Biochemist: This site on a bacterial HicB family antitoxin mixes hydrophobic side chains with exposed carboxylates, across strands, loops and a helix. How does a nanobody cover the greasy parts while satisfying the polar ones?

The target is: MKFVITLERDEDGIWIAECPSIPGCISQGATKDEAVASIHEAILGCLEVRAEQGMPLTVETRLVEVAVA

The starting nanobody is: QVQLQESGGGLVQPGGSLRLSCAASGTGAFIGLLGWYRQAPGKERELVASIIIVGKTNYAESVEGRFTISRDNVKNTLYLQMNSLKPEDTAMYYCRDFQTKSWGQGTQVTVSS

This is the structural model for those sequences.
């Protein structure tokens, strides 16, 4: 499966990775590469817990086209 | 809005132990990545431990093997068990909810003889 992730550096310089289609799937790393490696593990763990609890694995996401100036 | 409140700090001798707690209230609390930070006088704030929703943990090298982060989903509480405390662990300790970008007010830990 493929997942979209977001990457952002916070006010303390820590890289934060999130997977928007999986509630609560967020990780951190001192570098961008570490945060990306960490979100991979977080995705696998979150999917496992949600499956064990009988929850939908992901929430619905969609692409929206927006014209911007 | 998430409100975070730390407790459990205090004065302890080197080699001693303390358990910090962080209680959360408000909507959206404790659903993602959580962490403990510390800031010693004259130093930058540093992340010492983090835990993702599924329980996987990460620690700063300086505290690995001595500190344990955990959470209680029933009580909606984050913990930091600190063992084998050293004078260099002296700092104000803060709880962080990364999803909501919320901070606690801090609890002081002082390690001295």
């Amino acid at each position: 499966m493929k997942f979209v992730i977001t990457l952002e550096r916070d006010e303390d310089g820590i890289w934060i990775a999130e997977c928007p289609s999986i509630p609560g799937c967020i990780s951190q790393g001192a570098t961008k590469d570490e945060a990306v490696a960490s979100i991979h593990e977080a995705i696998l763990g979150c999917l496992e817990v949600r499956a064990e609890q009988g929850m939908p694995l992901t929430v619905e996401t969609r692409l929206v086209e927006v014209a911007v100036a | 809005q998430v409100q975070l409140q730390e407790s459990g700090g205090g004065l302890v001798q080197p080699g001693g132990s303390l358990r910090l707690s962080c209680a959360a209230s408000g909507t959206g609390a404790f659903i993602g990545l959580l962490g403990w930070y510390r800031q010693a006088p004259g130093k930058e704030r540093e992340l010492v431990a983090s835990i993702i929703i599924v329980g996987k943990t990460n620690y700063a090298e300086s505290v690995e093997g001595r500190f344990t982060i955990s959470r209680d989903n029933v009580k909606n509480t984050l913990y930091l068990q600190m063992n084998s405390l050293k004078p260099e662990d002296t700092a104000m300790y803060y709880c962080r909810d990364f999803q909501t970008k919320s901070w606690g007010q801090g609890t002081q830990v002082t390690v001295s003889s």

Structural biologist: Every structure and outcome here is a computed prediction, with no assay behind it. Numbering runs sequentially along each chain, without an antibody scheme. Each candidate is compared with the reference, the best design so far, and its substitutions carry forward only if it improves on that.

Biochemist: Binder L33, in CDR1, rests on target I26, S27 and Q28, and N58, in CDR2, grazes Q28. Does L33A+N58H improve or worsen predicted binding?

Structural biologist: It worsens it, and no reliable pose emerges. Alanine may leave too little side chain against the strand, though the histidine could also contribute.

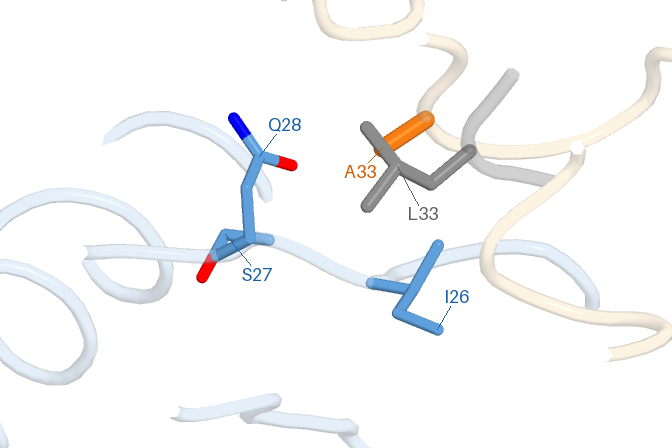
L33A beside target I26, S27 and Q28, with old side chains gray, new ones orange and target residues blue in all close-ups. Only one of the repeated predictions is pictured each time, with dashes for its possible hydrogen bonds; the description keeps to bonds found in a majority of the models.

Biochemist: True or false: N58M alone, replacing that light touch on target Q28, strengthens predicted binding.

Structural biologist: False; it is essentially unchanged. Methionine lies against target Q28 and A30, but binder L47 loses Q28, perhaps an even trade.

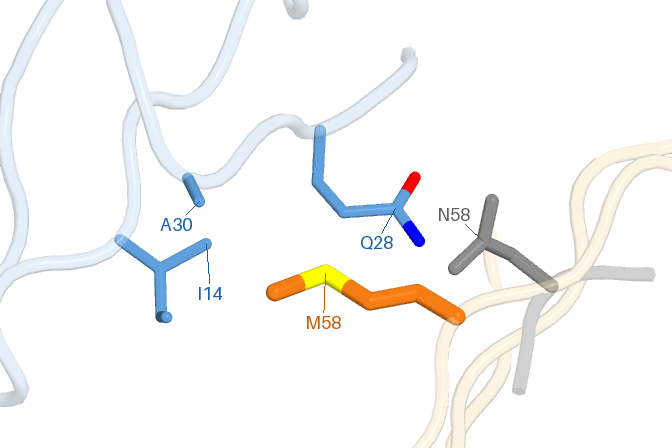
N58M with target I14, Q28 and A30.

Biochemist: Binder I52, in CDR2, contacts target S27 and A42. Up, down or flat: modelled binding after I52R?

Structural biologist: Flat. Arginine keeps target A42, hydrogen-bonds to the S38 backbone and forms a salt bridge with E41, while binder Q99 gains a hydrogen bond to target E18. The cost of stripping water from these groups may cancel the benefit.

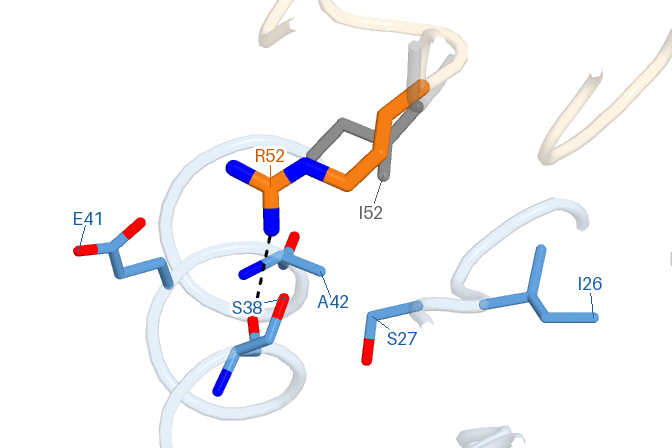
I52R with target S27, S38, E41 and A42.

Biochemist: Binder F30, in CDR1, has no steady contact, and V54, in CDR2, sits against target G45. Is F30I+V54S expected to enhance or reduce affinity?

Structural biologist: It is expected to enhance it, and becomes the reference. I30 brushes target V49 and Q53, and S54 brushes E41 and G45. Binder R45, I52 and I53 gain packing with target D12, E41 and C46, respectively. The loops may settle better, but neither substitution can be credited alone.

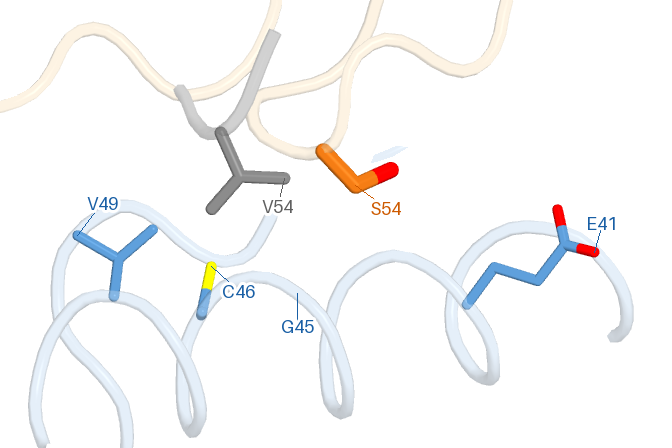
V54S with target E41, G45, C46 and V49.

Biochemist: Binder G32, in CDR1, skims target G24 and I26, while L33 covers I26 through Q28. Would G32D+L33A be a predicted gain or loss?

Structural biologist: A large loss, with no dependable pose. Besides shrinking the leucine, it probably forces a charge into a tight space.

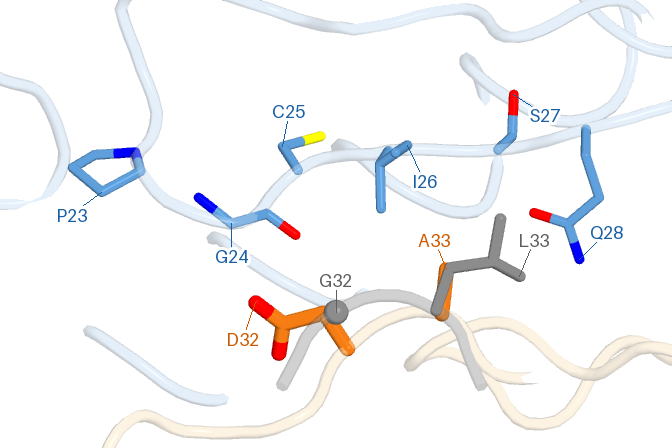
G32D+L33A along target P23 through Q28.

Biochemist: Binder Q99, in CDR3, only grazes target G24 and I26. Can you tell me whether Q99S helps or hurts in the model?

Structural biologist: Neither; it looks neutral. Serine grazes the same residues, suggesting the glutamine adds little. Elsewhere, binder I30 meets target V49 and R50, and binder G32 makes a backbone-to-backbone hydrogen bond with target G24.

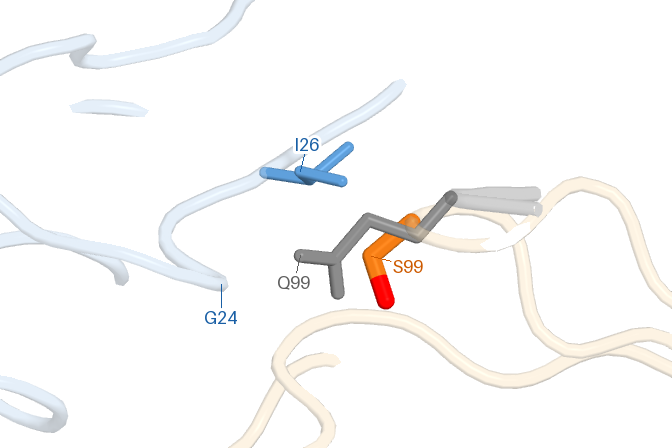
Q99S with target G24 and I26.

Biochemist: Binder I52 now touches target S27, E41 and A42. True or false: I52L strengthens predicted binding.

Structural biologist: True, and it joins the reference. Leucine keeps the same partners, and the I30 and G32 contacts just described appear again. Since those also accompanied a neutral result, they don't explain the gain. Leucine's branching, farther from the backbone, may simply fit better between strand and helix.

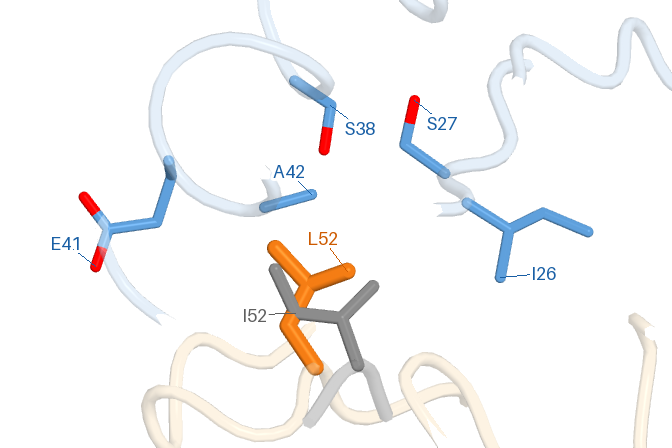
I52L with target S27, E41 and A42.

Biochemist: Binder G28, in CDR1, has no stable partner, and I53, in CDR2, lies along target G45, C46 and V49. Is computed binding up, down or flat after G28V+I53V?

Structural biologist: Flat. Binder V28 finds no steady partner either, and V53 reaches the same helical patch, so isoleucine's extra carbon seems dispensable.

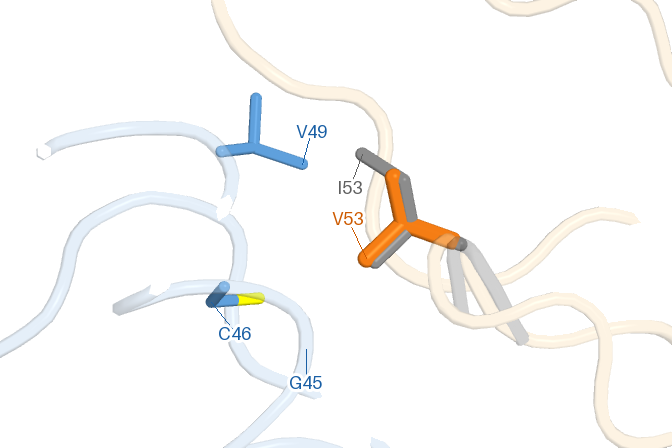
I53V with target G45, C46 and V49.

Biochemist: Binder G32 hydrogen-bonds to target G24, backbone to backbone. Is G32N expected to raise or lower affinity?

Structural biologist: It is expected to lower it sharply. Asparagine bonds to the target I26 backbone and touches C46, but the G24 bond is gone. Binder I30, L52 and I53 also lose target R50, S27 and C46, respectively. I infer that a side chain here disturbs the close approach glycine allows.

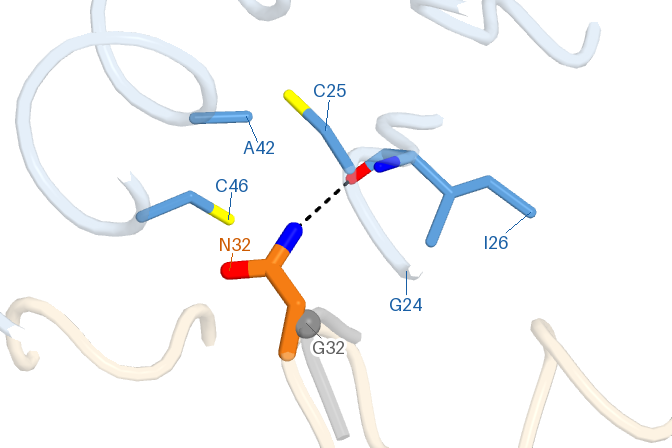
G32N with target G24, I26 and C46.

Biochemist: Binder I30 contacts target V49 and R50, I31 brushes G24, G32 bonds to G24, and N58 currently hydrogen-bonds to Q28. Would I30L+I31V+G32I+N58S be a gain or a loss in the prediction?

Structural biologist: A loss. L30 keeps only target V49, V31 has no steady contact, and I32 trades the G24 bond for packing against I26 and C46. S58 still bonds to Q28, and binder S50 gains packing there. Binder I53 loses target C46 and V49, and binder R45 its packing against D12. Crowding at position 32 is plausible, though not isolated.

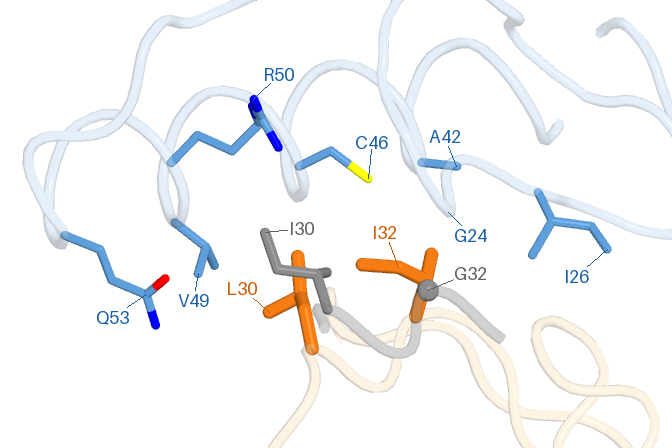
I30L+G32I with target G24, I26, C46, V49 and R50.

Biochemist: Binder I30 and G32 have those same partners, S50 in CDR2 hydrogen-bonds to target Q28, and F98 in CDR3 rests on target I16. Does I30F+G32F+S50N+F98I improve or worsen modelled binding?

Structural biologist: It worsens it greatly, leaving no trustworthy pose. A ring replacing the glycine could be enough, but any of the others may contribute.

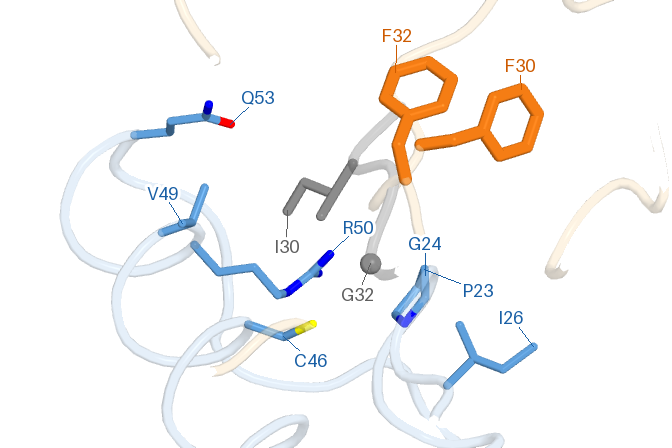
I30F+G32F, laid onto the earlier design's pose, with target G24, I26, V49 and R50.

Biochemist: Binder T57, in CDR2, makes no steady target contact. True or false: T57A strengthens computed binding.

Structural biologist: True, so it enters the reference. Alanine has no steady contact either, and binder N58 loses its hydrogen bond to target Q28. The contacts don't explain this gain.

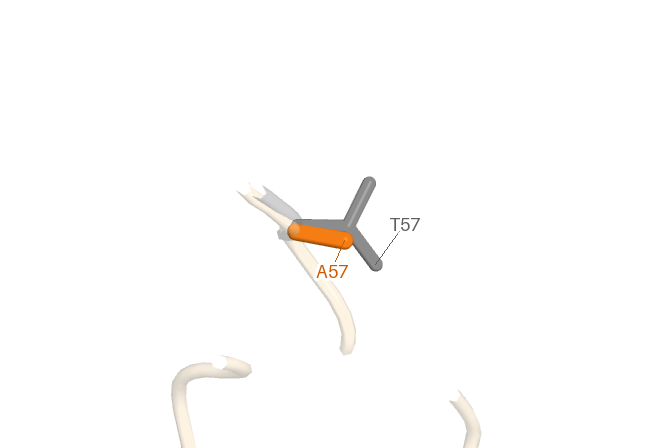
T57A, with no target residue close enough to be drawn.

Biochemist: Binder L52 touches target S27, E41 and A42, and S54 now lies against E41 and hydrogen-bonds to it. Up, down or flat for predicted binding after L52N+S54T?

Structural biologist: Far down. N52 only hydrogen-bonds to target S27, and T54 touches G45 in place of E41. Binder I30 loses target V49 and R50, and G32 its backbone bond. Asparagine may offer too little nonpolar surface, which leucine, isoleucine and even arginine's stem provide, but the threonine could share the blame.

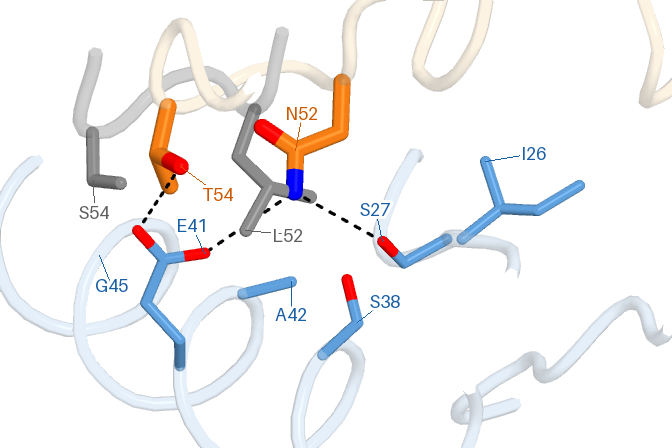
L52N+S54T with target S27, E41, A42 and G45.

Biochemist: Binder I53 covers target G45, C46 and V49, K56 in CDR2 leans on E41, N58 grazes Q28, and Q99 now rests against G24. Is I53V+K56G+N58T+Q99H expected to enhance or reduce affinity?

Structural biologist: It is expected to enhance it, and all four pass into the reference. V53 keeps target G45 and C46, the G56 backbone hydrogen-bonds to E41, T58 bonds to Q28, and H99 stays against G24. The new hydrogen bonds may be responsible, though no substitution is isolated.

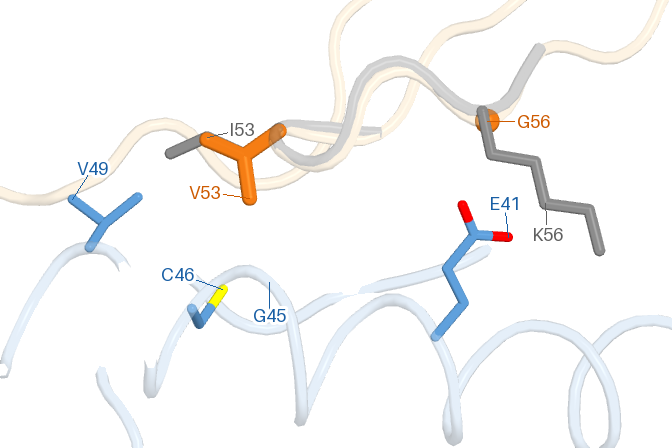
I53V+K56G with target E41, G45, C46 and V49.

Biochemist: Binder L33 covers target I26 through Q28 and S54 bonds to E41. In CDR3, R96 brushes target E11, and F98 now spans I16, I26 and Q28. Would L33D+S54Q+R96Y+F98I be a modelled gain or loss?

Structural biologist: A large loss, and the pose becomes uncertain. A carboxylate against target I26 and a missing aromatic ring could both spoil the hydrophobic contact, but the four effects can't be separated.

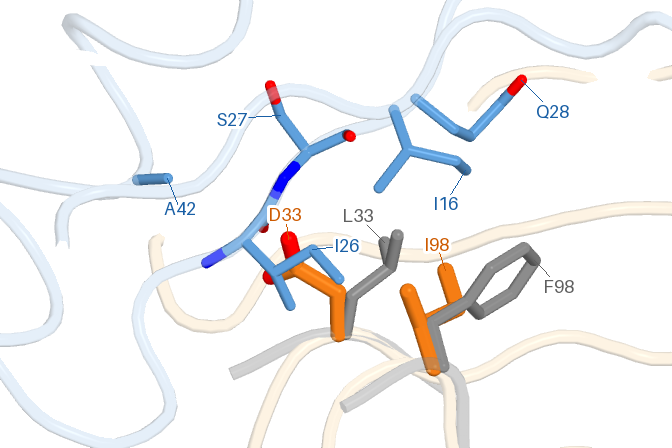
L33D+F98I, laid onto the earlier design's pose, with target I16, I26, S27 and Q28.

Biochemist: Binder I31 skims target G24, and L52 sits against S27, E41 and A42. Is I31M+L52P predicted to improve or worsen binding?

Structural biologist: To worsen it severely, with no credible pose. Proline shortens the side chain and restricts the backbone, which may distort CDR2, though the methionine isn't cleared.

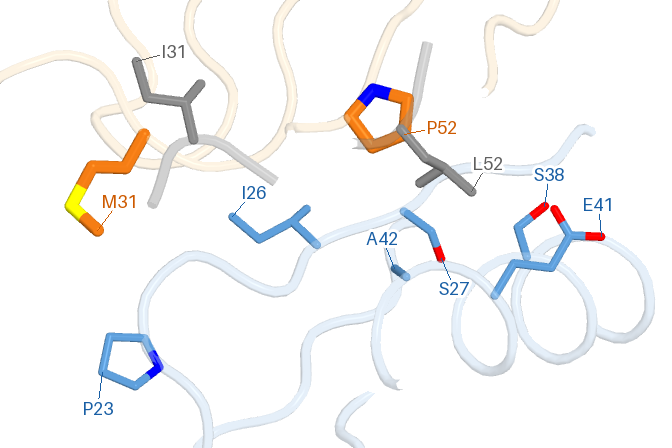
I31M+L52P with target P23, S27, E41 and A42.

Biochemist: The backbone of binder G56 hydrogen-bonds to target E41. True or false: G56D strengthens predicted binding.

Structural biologist: False; it gets weaker. Aspartate touches E41 without that bond, and the like charges probably repel. Binder V53 gains target V49, but I30 loses V49 and R50, and G32 loses its bond to G24.

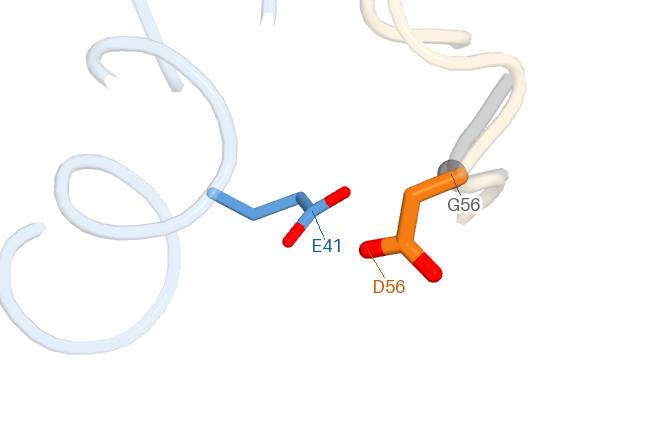
G56D beside target E41.

Biochemist: Binder L33 still lies on target I26, S27 and Q28. Up, down or flat in the model after L33F?

Structural biologist: Steeply down, with no settled pose. Phenylalanine is hydrophobic too, so size and shape seem to matter. That also fits the losses with alanine and aspartate, although those came with other substitutions.

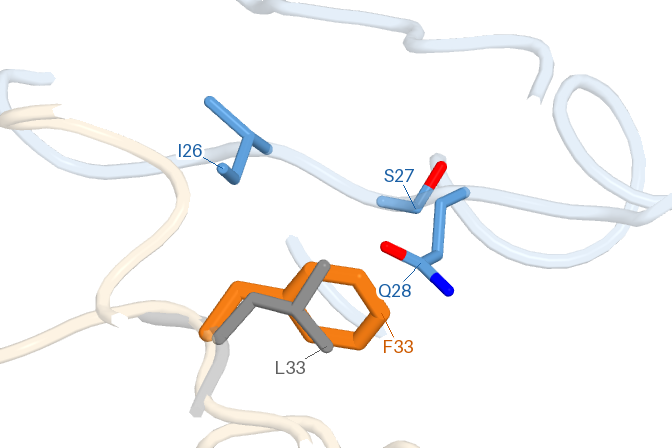
L33F with target I26, S27 and Q28.

Biochemist: Binder G32 bonds to the target G24 backbone, and T58 to Q28. Is G32K+T58D expected to raise or lower affinity?

Structural biologist: It is expected to lower it a great deal. Lysine touches target G24 and C46 without the backbone bond, and binder I30 loses R50. D58 keeps its bond to Q28, so I suspect the lysine. Every candidate replacing G32 loses ground, whatever the chemistry.

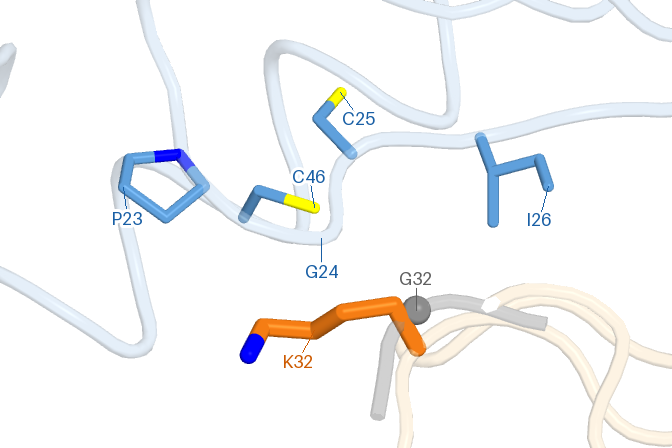
G32K with target G24, I26 and C46.

Biochemist: Which design is best overall?

Structural biologist: The one carrying F30I+I52L+I53V+V54S+K56G+T57A+N58T+Q99H. It is predicted to bind far better than the start, with a confidently modelled interface.

Its sequence is: QVQLQESGGGLVQPGGSLRLSCAASGTGAIIGLLGWYRQAPGKERELVASILVSGGATYAESVEGRFTISRDNVKNTLYLQMNSLKPEDTAMYYCRDFHTKSWGQGTQVTVSS

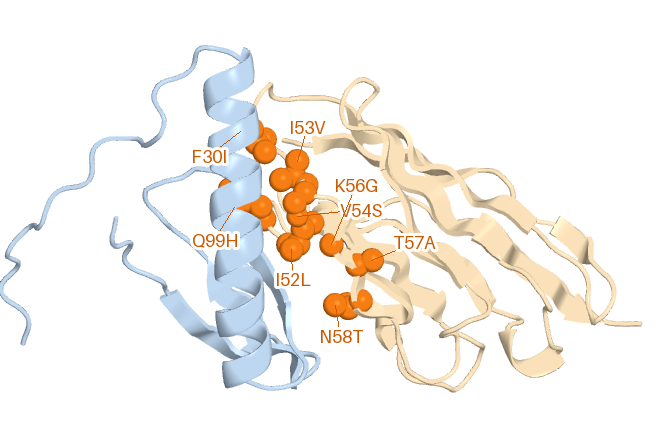
The whole final complex, with the target pale blue, the binder pale orange and side chains that differ from the start as orange spheres.

Biochemist: So what does this target want from a binder?

Structural biologist: The predictions favor a close fit over its strands: binder G32 bonding to the target G24 backbone, L33 covering target I26 through Q28, and F98 spanning target I16, I26 and Q28. Along the helix they favor aliphatic side chains, with binder L52 at target A42, V53 at G45 and C46, and I30 at V49 and R50. The evidence is most direct for G32, L33 and L52.

Around these, the favored design uses small hydrogen-bonding residues: binder S54 and the G56 backbone for target E41, and S50 and T58 for target Q28. Framework Y37 and L47 cover target I14, and binder R45 forms salt bridges with target E11 and D12, though none of these three was varied. Binder positions 58 and 99 tolerate some variety, and alanine is favored at 57 for reasons the contacts don't show.

The predictions argue against any side chain at binder position 32, a change of size or a charge at 33, and an acid at 56 facing target E41. Less certainly, they also disfavor asparagine or proline at 52.